The starting design is a nanobody modelled against an HPt domain-containing protein from Roseobacteraceae, and it sits across a largely helical face of that target.

Target sequence: MIHETQGLPGVDRIQTRFLDMLKDRQATIANLALGAWEGDTVEDINESLTQARGILHQIAATAGSISFDDLGATARACGLKIDDHLKGPDADLALCPGELVLYMDHFVQSCGALIEQHPQLVRV

Starting nanobody: QVQLQESGGGLVQAGGSLRLSCKASGITVSDALMTWYRQAPGKERELVALILSSGLSGTVDSVKGRFTISRDNVQNTVYLEMNNLKPEDTAVYYCNAQTVRLNSEYWGQGTQVTVSS

The predicted pose of the binder on its target:
């Protein structure tokens, strides 16, 4: 089958797919951060943080193999902060620390920067 | 080079409204975590509202339903709309910006809000 667009082999196609998914993933993480920060119950807060950790783990596991090493490191650092909270003494409080929101938004900002750096790879 | 300049403060009677503005230069507000803090005399600075780089926003419980944070990306300005003001809202209000690109936190000089009973 013949593709309509000419692209670079292999890595560029994978990078394009990753960045397309990253648009949705970063939006989901931003929503989960606000949801956790505004959450009224331990269950809702920790569910939001757990979902965000899962997405961050997937990004951390794959970004380095396609030359997005800095994003992968940022995802891992953010995920570790969430893990520290969930495994720590404050996980029983109905309160998401503002520090976690800052780390999650830092990751979201890093996503935006990466997408901006690769306008030729990102589909509208 | 980064500057945040607050405006719109003043004296208002209880039940009144004000809109604070934070004009940014040297950064793009849509690329940053933008936050309003306030500090009453003799108290610690406290968070009031935030808007994430994505545009999602929230407020602390004590001002929920009365205060709204918003952002104008064309004017590169963040707003805090304050309605049904109470004397306990009296404080200096500060705009804050954090961005990955600069790995830095920036503060405005603050604007005084005084709510008389």
């Amino acid at each position: 089958m013949i593709h309509e667009t000419q692209g670079l082999p292999g890595v560029d196609r994978i990078q394009t797919r990753f960045l397309d998914m990253l648009k949705d993933r970063q939006a989901t993480i931003a929503n989960l951060a606000l949801g956790a920060w505004e959450g009224d119950t331990v269950e809702d807060i920790n569910e939001s943080l757990t979902q965000a950790r899962g997405i961050l783990h997937q990004i951390a596991a794959t970004a380095g193999s396609i030359s997005f090493d800095d994003l992968g490191a940022t995802a891992r650092a953010c995920g570790l902060k969430i893990d520290d909270h969930l495994k720590g003494p404050d996980a029983d409080l109905a309160l998401c620390p503002g520090e976690l929101v800052l780390y999650m938004d830092h990751f979201v900002q890093s996503c935006g920067a990466l997408i901006e750096q690769h306008p030729q790879l990102v589909r509208v | 080079q980064v500057q945040l300049q607050e405006s719109g403060g003043g004296l208002v009677q209880a039940g009144g409204s004000l809109r604070l503005s934070c004009k940014a230069s040297g950064i793009t507000v849509s690329d940053a975590l933008m936050t309003w803090y306030r500090q009453a005399p003799g108290k610690e600075r406290e968070l009031v509202a935030l808007i994430l780089s994505s545009g999602l926003s929230g407020t602390v419980d004590s001002v929920k339903g009365r205060f709204t944070i918003s952002r104008d990306n064309v004017q590169n300005t963040v707003y805090l709309e304050m309605n049904n003001l109470k004397p306990e809202d009296t404080a200096v209000y500060y705009c804050n910006a954090q961005t990955v690109r600069l790995n830095s936190e920036y503060w405005g000089q603050g604007t005084q809000v005084t709510v008389s009973s």

Residues are numbered sequentially along each chain, with no antibody numbering scheme. All structures and binding effects here are predicted by a model, and none is an experimental result.

The nanobody's Leu47, Leu50 and Val60 gather around target Trp37. In CDR2, Leu56 lies against target Ala30 and Asn31, while Leu52 and Ser53 meet target Asp105, the serine through hydrogen bonds. Nanobody Leu33 and Gln98 cover target Leu102. In CDR3, Thr99 and Val100 hydrogen-bond to target Gln109, and Arg101 forms a salt bridge with target Glu116. This design is the current lead until a mutant improves on it.

The first mutant combines Gly55Asp and Gln98Trp, and predicted binding is about the same. Position 55 has no lasting contact as either residue. The tryptophan gives up the glutamine's contact with target Leu102, lying instead against target His106 and Gln109 with a backbone hydrogen bond to the latter. The exchange may simply be an even one, and neither mutation is kept.

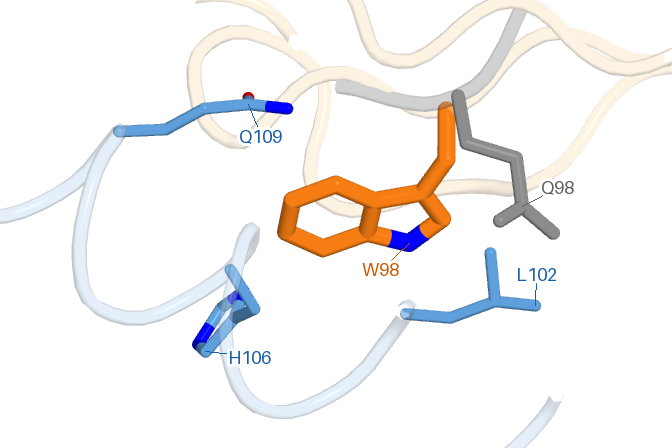
Gln98Trp near target Leu102, His106 and Gln109, with the old side chain gray, the new one orange and target residues blue. Each close-up shows one of several predicted models, with close polar atoms joined by dashes; the text goes by what most predictions agree on, which may be fewer bonds.

With Leu52Val, Gly58Asp and Asn103Leu, the nanobody is far less likely to bind, by the model. No reliable pose emerges. Valine may be too short to replace leucine against target Asp105, and the aspartate puts a negative charge where glycine grazed target Leu34, Trp37 and Glu38. Nanobody Asn103 had no stable contact to lose, but the three effects cannot be separated.

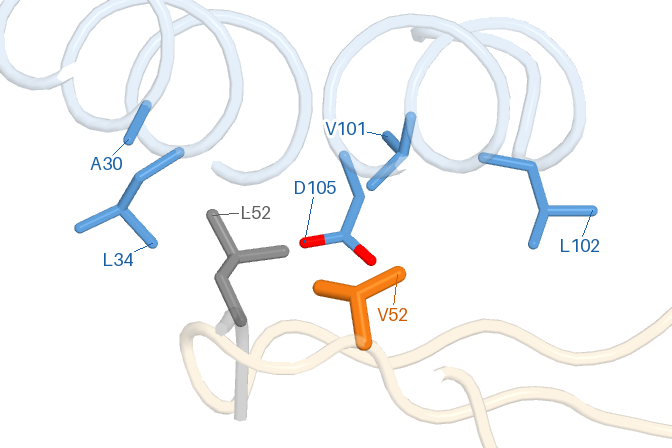
Leu52Val among target Ala30, Leu34, Val101, Leu102 and Asp105.

Leu50Tyr with Asn103Val makes a poorer predicted binder. The tyrosine keeps leucine's contact with target Trp37, reaches target Leu34 and hydrogen-bonds to target Glu38, while the valine only brushes target Glu99. However, the pose shifts. Nanobody Ser54 gains a hydrogen bond to target Asp105, but Leu56 leaves target Asn31 and Gln98 leaves target Leu102. The ring may earn its new contacts by displacing the rest of the interface.

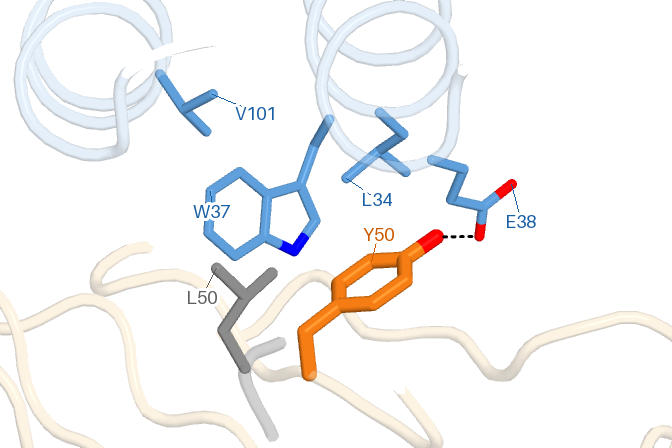
Leu50Tyr beside target Leu34, Trp37, Glu38 and Val101.

Thr59Ile, made alone, is expected to hurt binding. Threonine lightly touches target Trp37 and Glu38, and isoleucine retains only the first of these. A hydroxyl may suit the acidic neighbour better than a hydrocarbon does, though such faint contacts explain little.

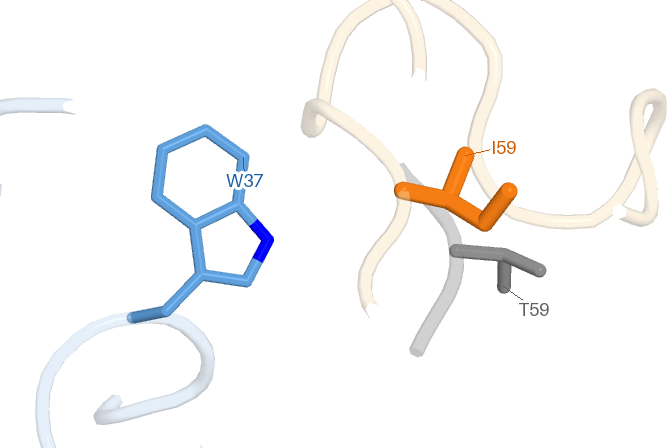
Thr59Ile next to target Trp37.

The mutant carrying Ala32Gly, Leu52Met and Gln98Arg comes out ahead in the prediction. Methionine keeps leucine's contact with target Asp105 and extends to target Ala30 and Ala33, as a long, flexible, nonpolar side chain can. Glycine still skims target Asp105 and Gln109, and arginine rests on target Leu102 as glutamine did. The methionine shows the clearest change, but it cannot be credited alone. All three mutations pass into the current lead.

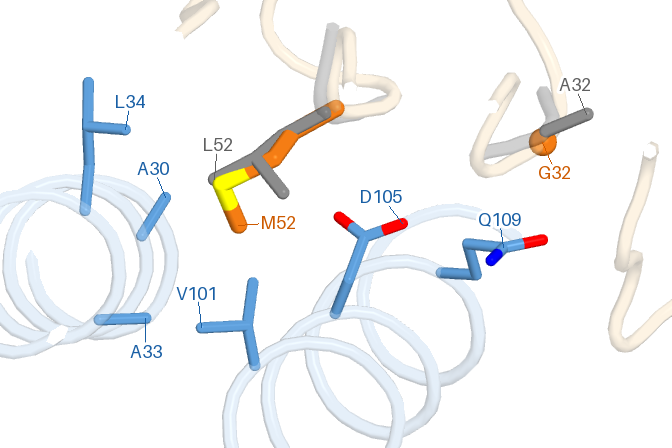
Leu52Met and Ala32Gly with target Ala30, Ala33, Leu34, Val101, Asp105 and Gln109.

Predicted binding is much weaker with Ser54Asp. Both side chains make only glancing contact with target Ala30, so the contacts do not account for the drop. Repulsion is a plausible cause, since this part of CDR2 lies close to target Asp105.

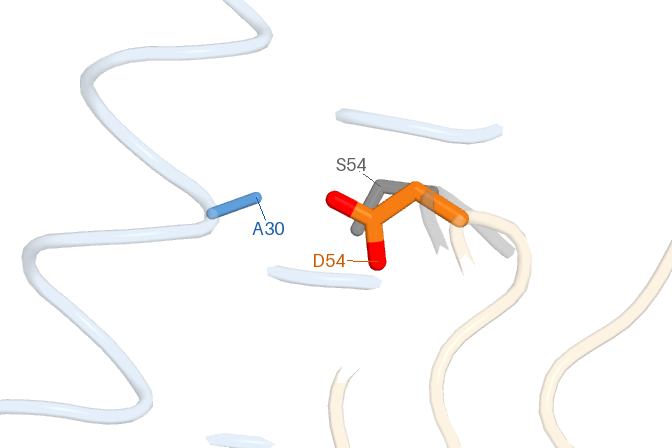
Ser54Asp near target Ala30.

Gly32Leu and Ser53Thr together fall behind the current lead in the prediction. Threonine preserves serine's hydrogen bonds to target Asp105 but leans on that residue instead of target Gln109. Leucine also loses glycine's light touch on target Gln109. Nanobody Val100 picks up target Tyr103, yet the added bulk at one or both sites seems to fit less well.

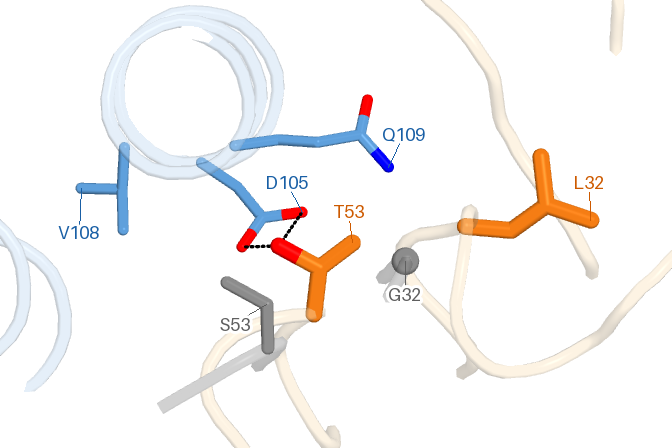
Ser53Thr and Gly32Leu beside target Asp105, Val108 and Gln109.

Gly32Ser, Leu33Lys and Met52Lys yield a far poorer predicted binder. The model cannot place it with confidence. Previously, Gly32 sat at the margin, Leu33 covered target Leu102, and Met52 reached target Ala30, Ala33 and Asp105. Lysine might seem a good partner for that aspartate, but bringing charges onto the surrounding nonpolar surface probably costs more than pairing could return.

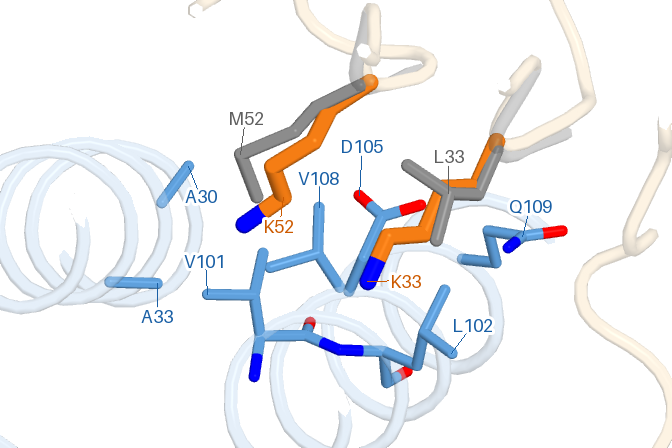
Met52Lys and Leu33Lys, laid onto the earlier design's pose, with target Ala30, Ala33, Leu102 and Asp105.

By the model, Leu50Trp leaves the nanobody much less likely to bind. Leucine's contact with target Trp37 gives way to an uncertain pose. Taken with the earlier tyrosine mutant, this suggests that the space suits an aliphatic side chain and has little room for an aromatic ring.

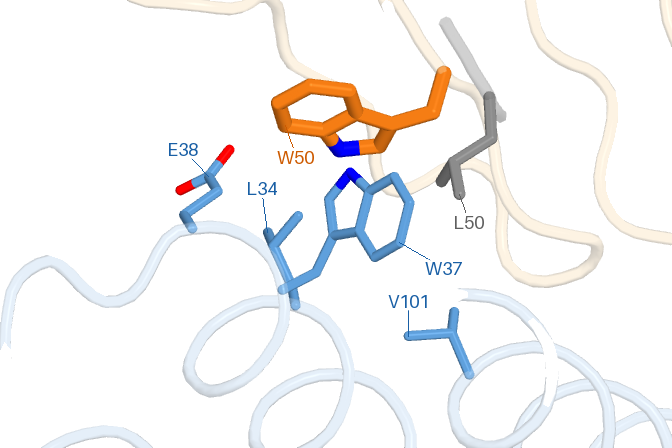
Leu50Trp among target Leu34, Trp37, Glu38 and Val101.

Combining Leu33Ile, Ser53Gly and Ser57Thr is expected to hurt considerably. Isoleucine holds on to target Leu102 and adds target Asp105. Glycine keeps the backbone hydrogen bond to target Asp105 but loses serine's side-chain bond and its contact with target Gln109. Threonine brushes target Leu34 but no longer target Glu38. The missing hydroxyl or a looser CDR2 could be responsible, although no mutation is isolated.

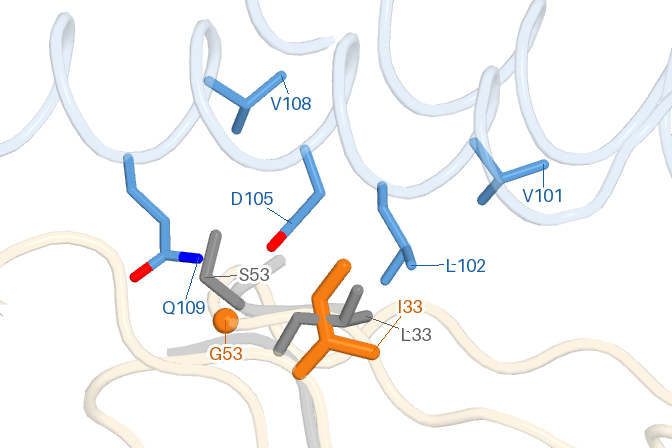
Leu33Ile and Ser53Gly near target Val101, Leu102, Asp105, Val108 and Gln109.

For Ser54Trp with Thr99Leu, predicted binding is stronger. Where serine only grazed target Ala30, tryptophan spreads over target Gln26, Ala30 and Val108. Thr99 has no persistent contact in the current lead, and leucine just reaches target Gln109. Elsewhere, nanobody Leu47 gains target Gly98, Met52 gains target Leu34, and the Thr59 backbone hydrogen-bonds to target Glu38. Nanobody Leu33 leaves target Leu102, and Ser53 loses its hydrogen bonds to target Asp105, so these appear dispensable here. The pair joins the current lead.

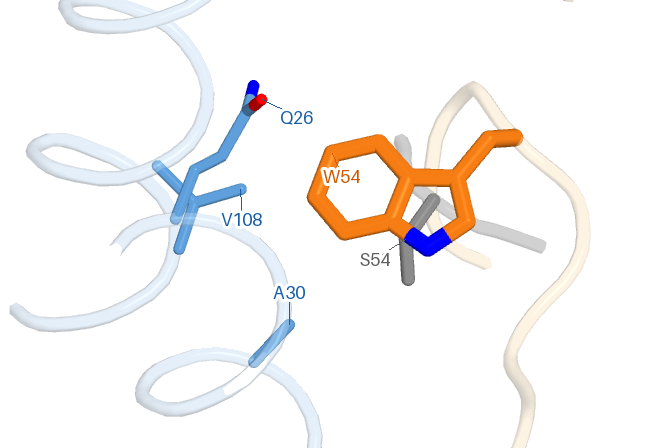
Ser54Trp with target Gln26, Ala30 and Val108.

Arg101Phe comes out far behind in the prediction. It has no dependable pose, even though the arginine makes no stable contact in the current lead. Its salt bridge to target Glu116 in the starting design suggests a charge attraction that phenylalanine cannot supply.

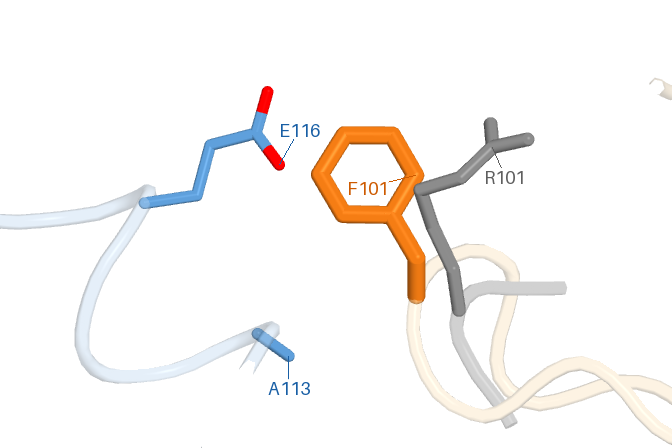
Arg101Phe near target Ala113 and Glu116.

Leu99Met plus Arg101Leu also gives much weaker predicted binding. Neither new residue holds a contact, so the light touch on target Gln109 disappears. Nanobody Met52 loses target Leu34, while Leu33 regains target Leu102, Leu50 reaches target Val101 and the Ser53 backbone bonds to target Asp105 again. These changes hardly explain the decline, and the lost positive charge, shared with the phenylalanine mutant, is a likelier cause.

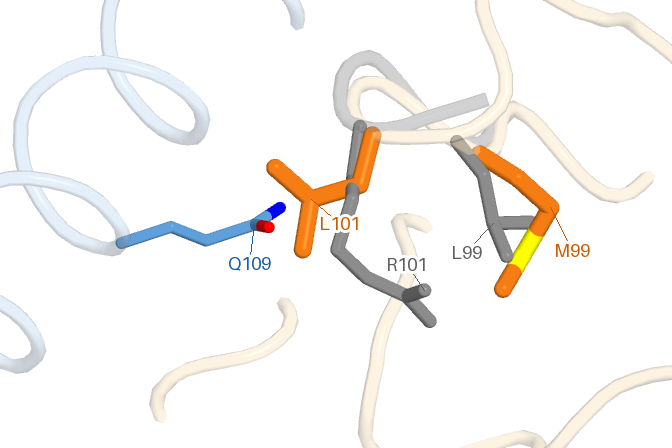
Arg101Leu and Leu99Met near target Gln109, with the old binder laid onto the new pose.

The reversion Trp54Ser produces a better predicted binder. Tryptophan's contacts with target Gln26, Ala30 and Val108 vanish and serine makes no lasting ones, but nanobody Leu50 gains target Val101. The large ring may have hindered seating elsewhere. This mutant becomes the current lead, and it differs from the lead before Ser54Trp only by Thr99Leu. That points to the leucine as the source of the earlier gain, although its slight contact does not show why.

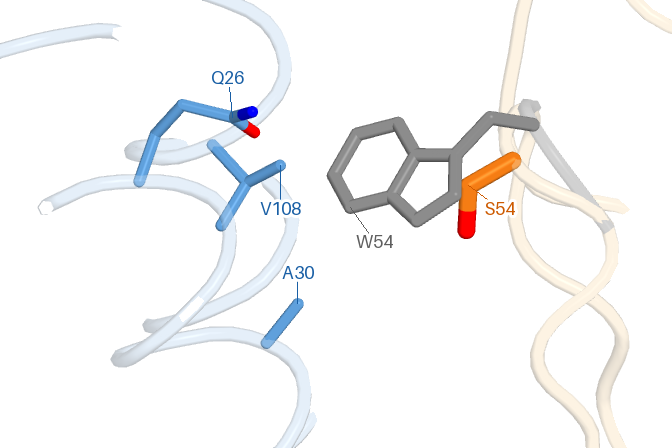
Trp54Ser beside target Gln26, Ala30 and Val108.

Leu56Asp and Ser57Gly are expected to hurt binding badly. Leucine lies firmly against target Ala30, Asn31 and Leu34, whereas aspartate only skims the latter two. Glycine keeps serine's faint contacts with target Leu34 and Glu38. Replacing a nonpolar cover with a charge is the likelier problem, though extra loop flexibility may contribute.

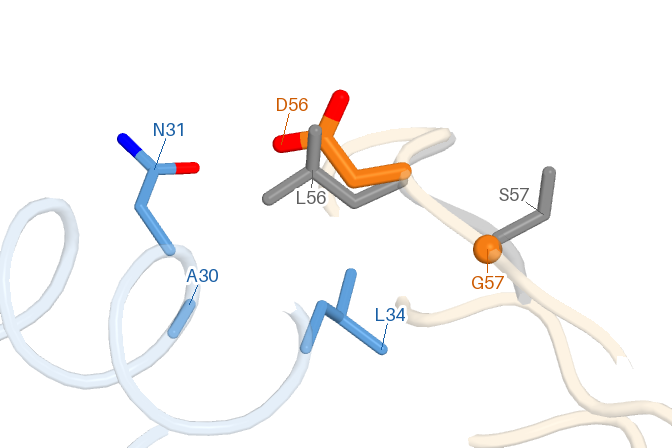
Leu56Asp and Ser57Gly with target Ala30, Asn31 and Leu34.

A mutant with Leu33Arg, Arg98Leu and Val100Lys is far less likely to bind, according to the model. No convincing pose is found. In the current lead, Leu33 rests on target Asp105, Val100 lies against target His106 and Gln109, and the backbones of Arg98 and Val100 hydrogen-bond to target Gln109. Long, charged replacements for compact nonpolar residues could disturb this arrangement, but the individual effects are unknown.

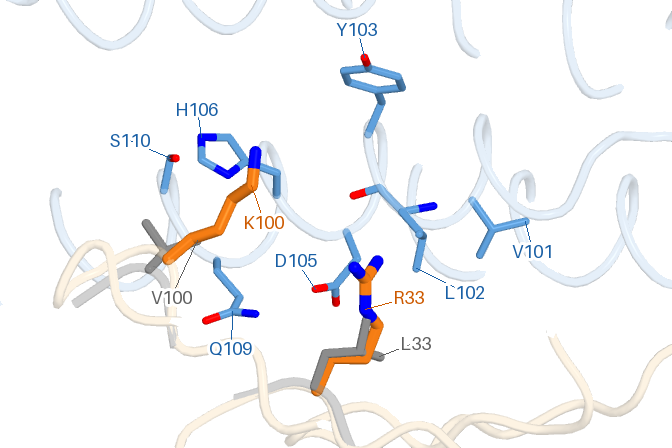
Val100Lys and Leu33Arg, laid onto the earlier design's pose, near target Leu102, Asp105, His106 and Gln109.

The best design overall is the Trp54Ser mutant, which differs from the start by Ala32Gly, Leu52Met, Gln98Arg and Thr99Leu. Its predicted binding is far stronger than the starting design's, and its interface is modelled with confidence.

Final nanobody: QVQLQESGGGLVQAGGSLRLSCKASGITVSDGLMTWYRQAPGKERELVALIMSSGLSGTVDSVKGRFTISRDNVQNTVYLEMNNLKPEDTAVYYCNARLVRLNSEYWGQGTQVTVSS

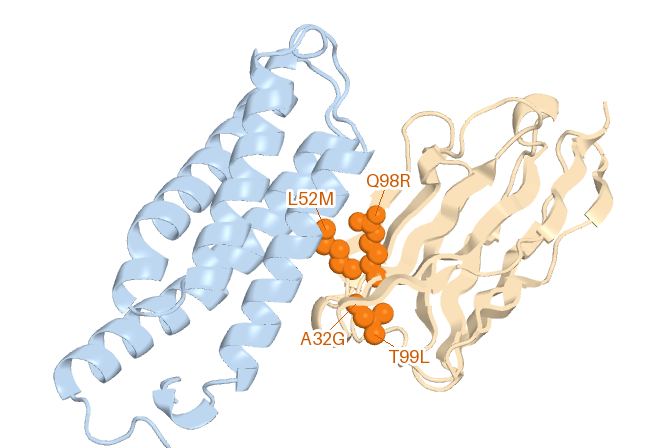
The whole final complex, with the target pale blue, the nanobody pale orange and side chains that differ from the start as orange spheres.

Against this target, the predictions favor a core of medium-sized nonpolar side chains. Nanobody Leu47 and Leu50 cover target Trp37, Met52 and Leu56 share target Leu34, Leu33 and Met52 meet target Asp105, and Val100 rests on target His106 and Gln109. Backbone hydrogen bonds tie nanobody positions 98 and 100 to target Gln109 and position 59 to target Glu38. Positive residues suit the acidic edges, where nanobody Arg101 pairs with target Glu116 and Lys64 with target Asp40 in the final model. The predictions also prefer serine at nanobody position 54, threonine at 59 and leucine at 99.

They disfavor aromatic rings at nanobody position 50, aspartate at 54 and nonpolar replacements for Arg101. On the less direct evidence of combined mutations, they also argue against charges at 33, 52, 56 and 100 and against replacing Ser53. Added contacts alone do not make a better predicted binder here, and a bulky side chain can cost more than it gains.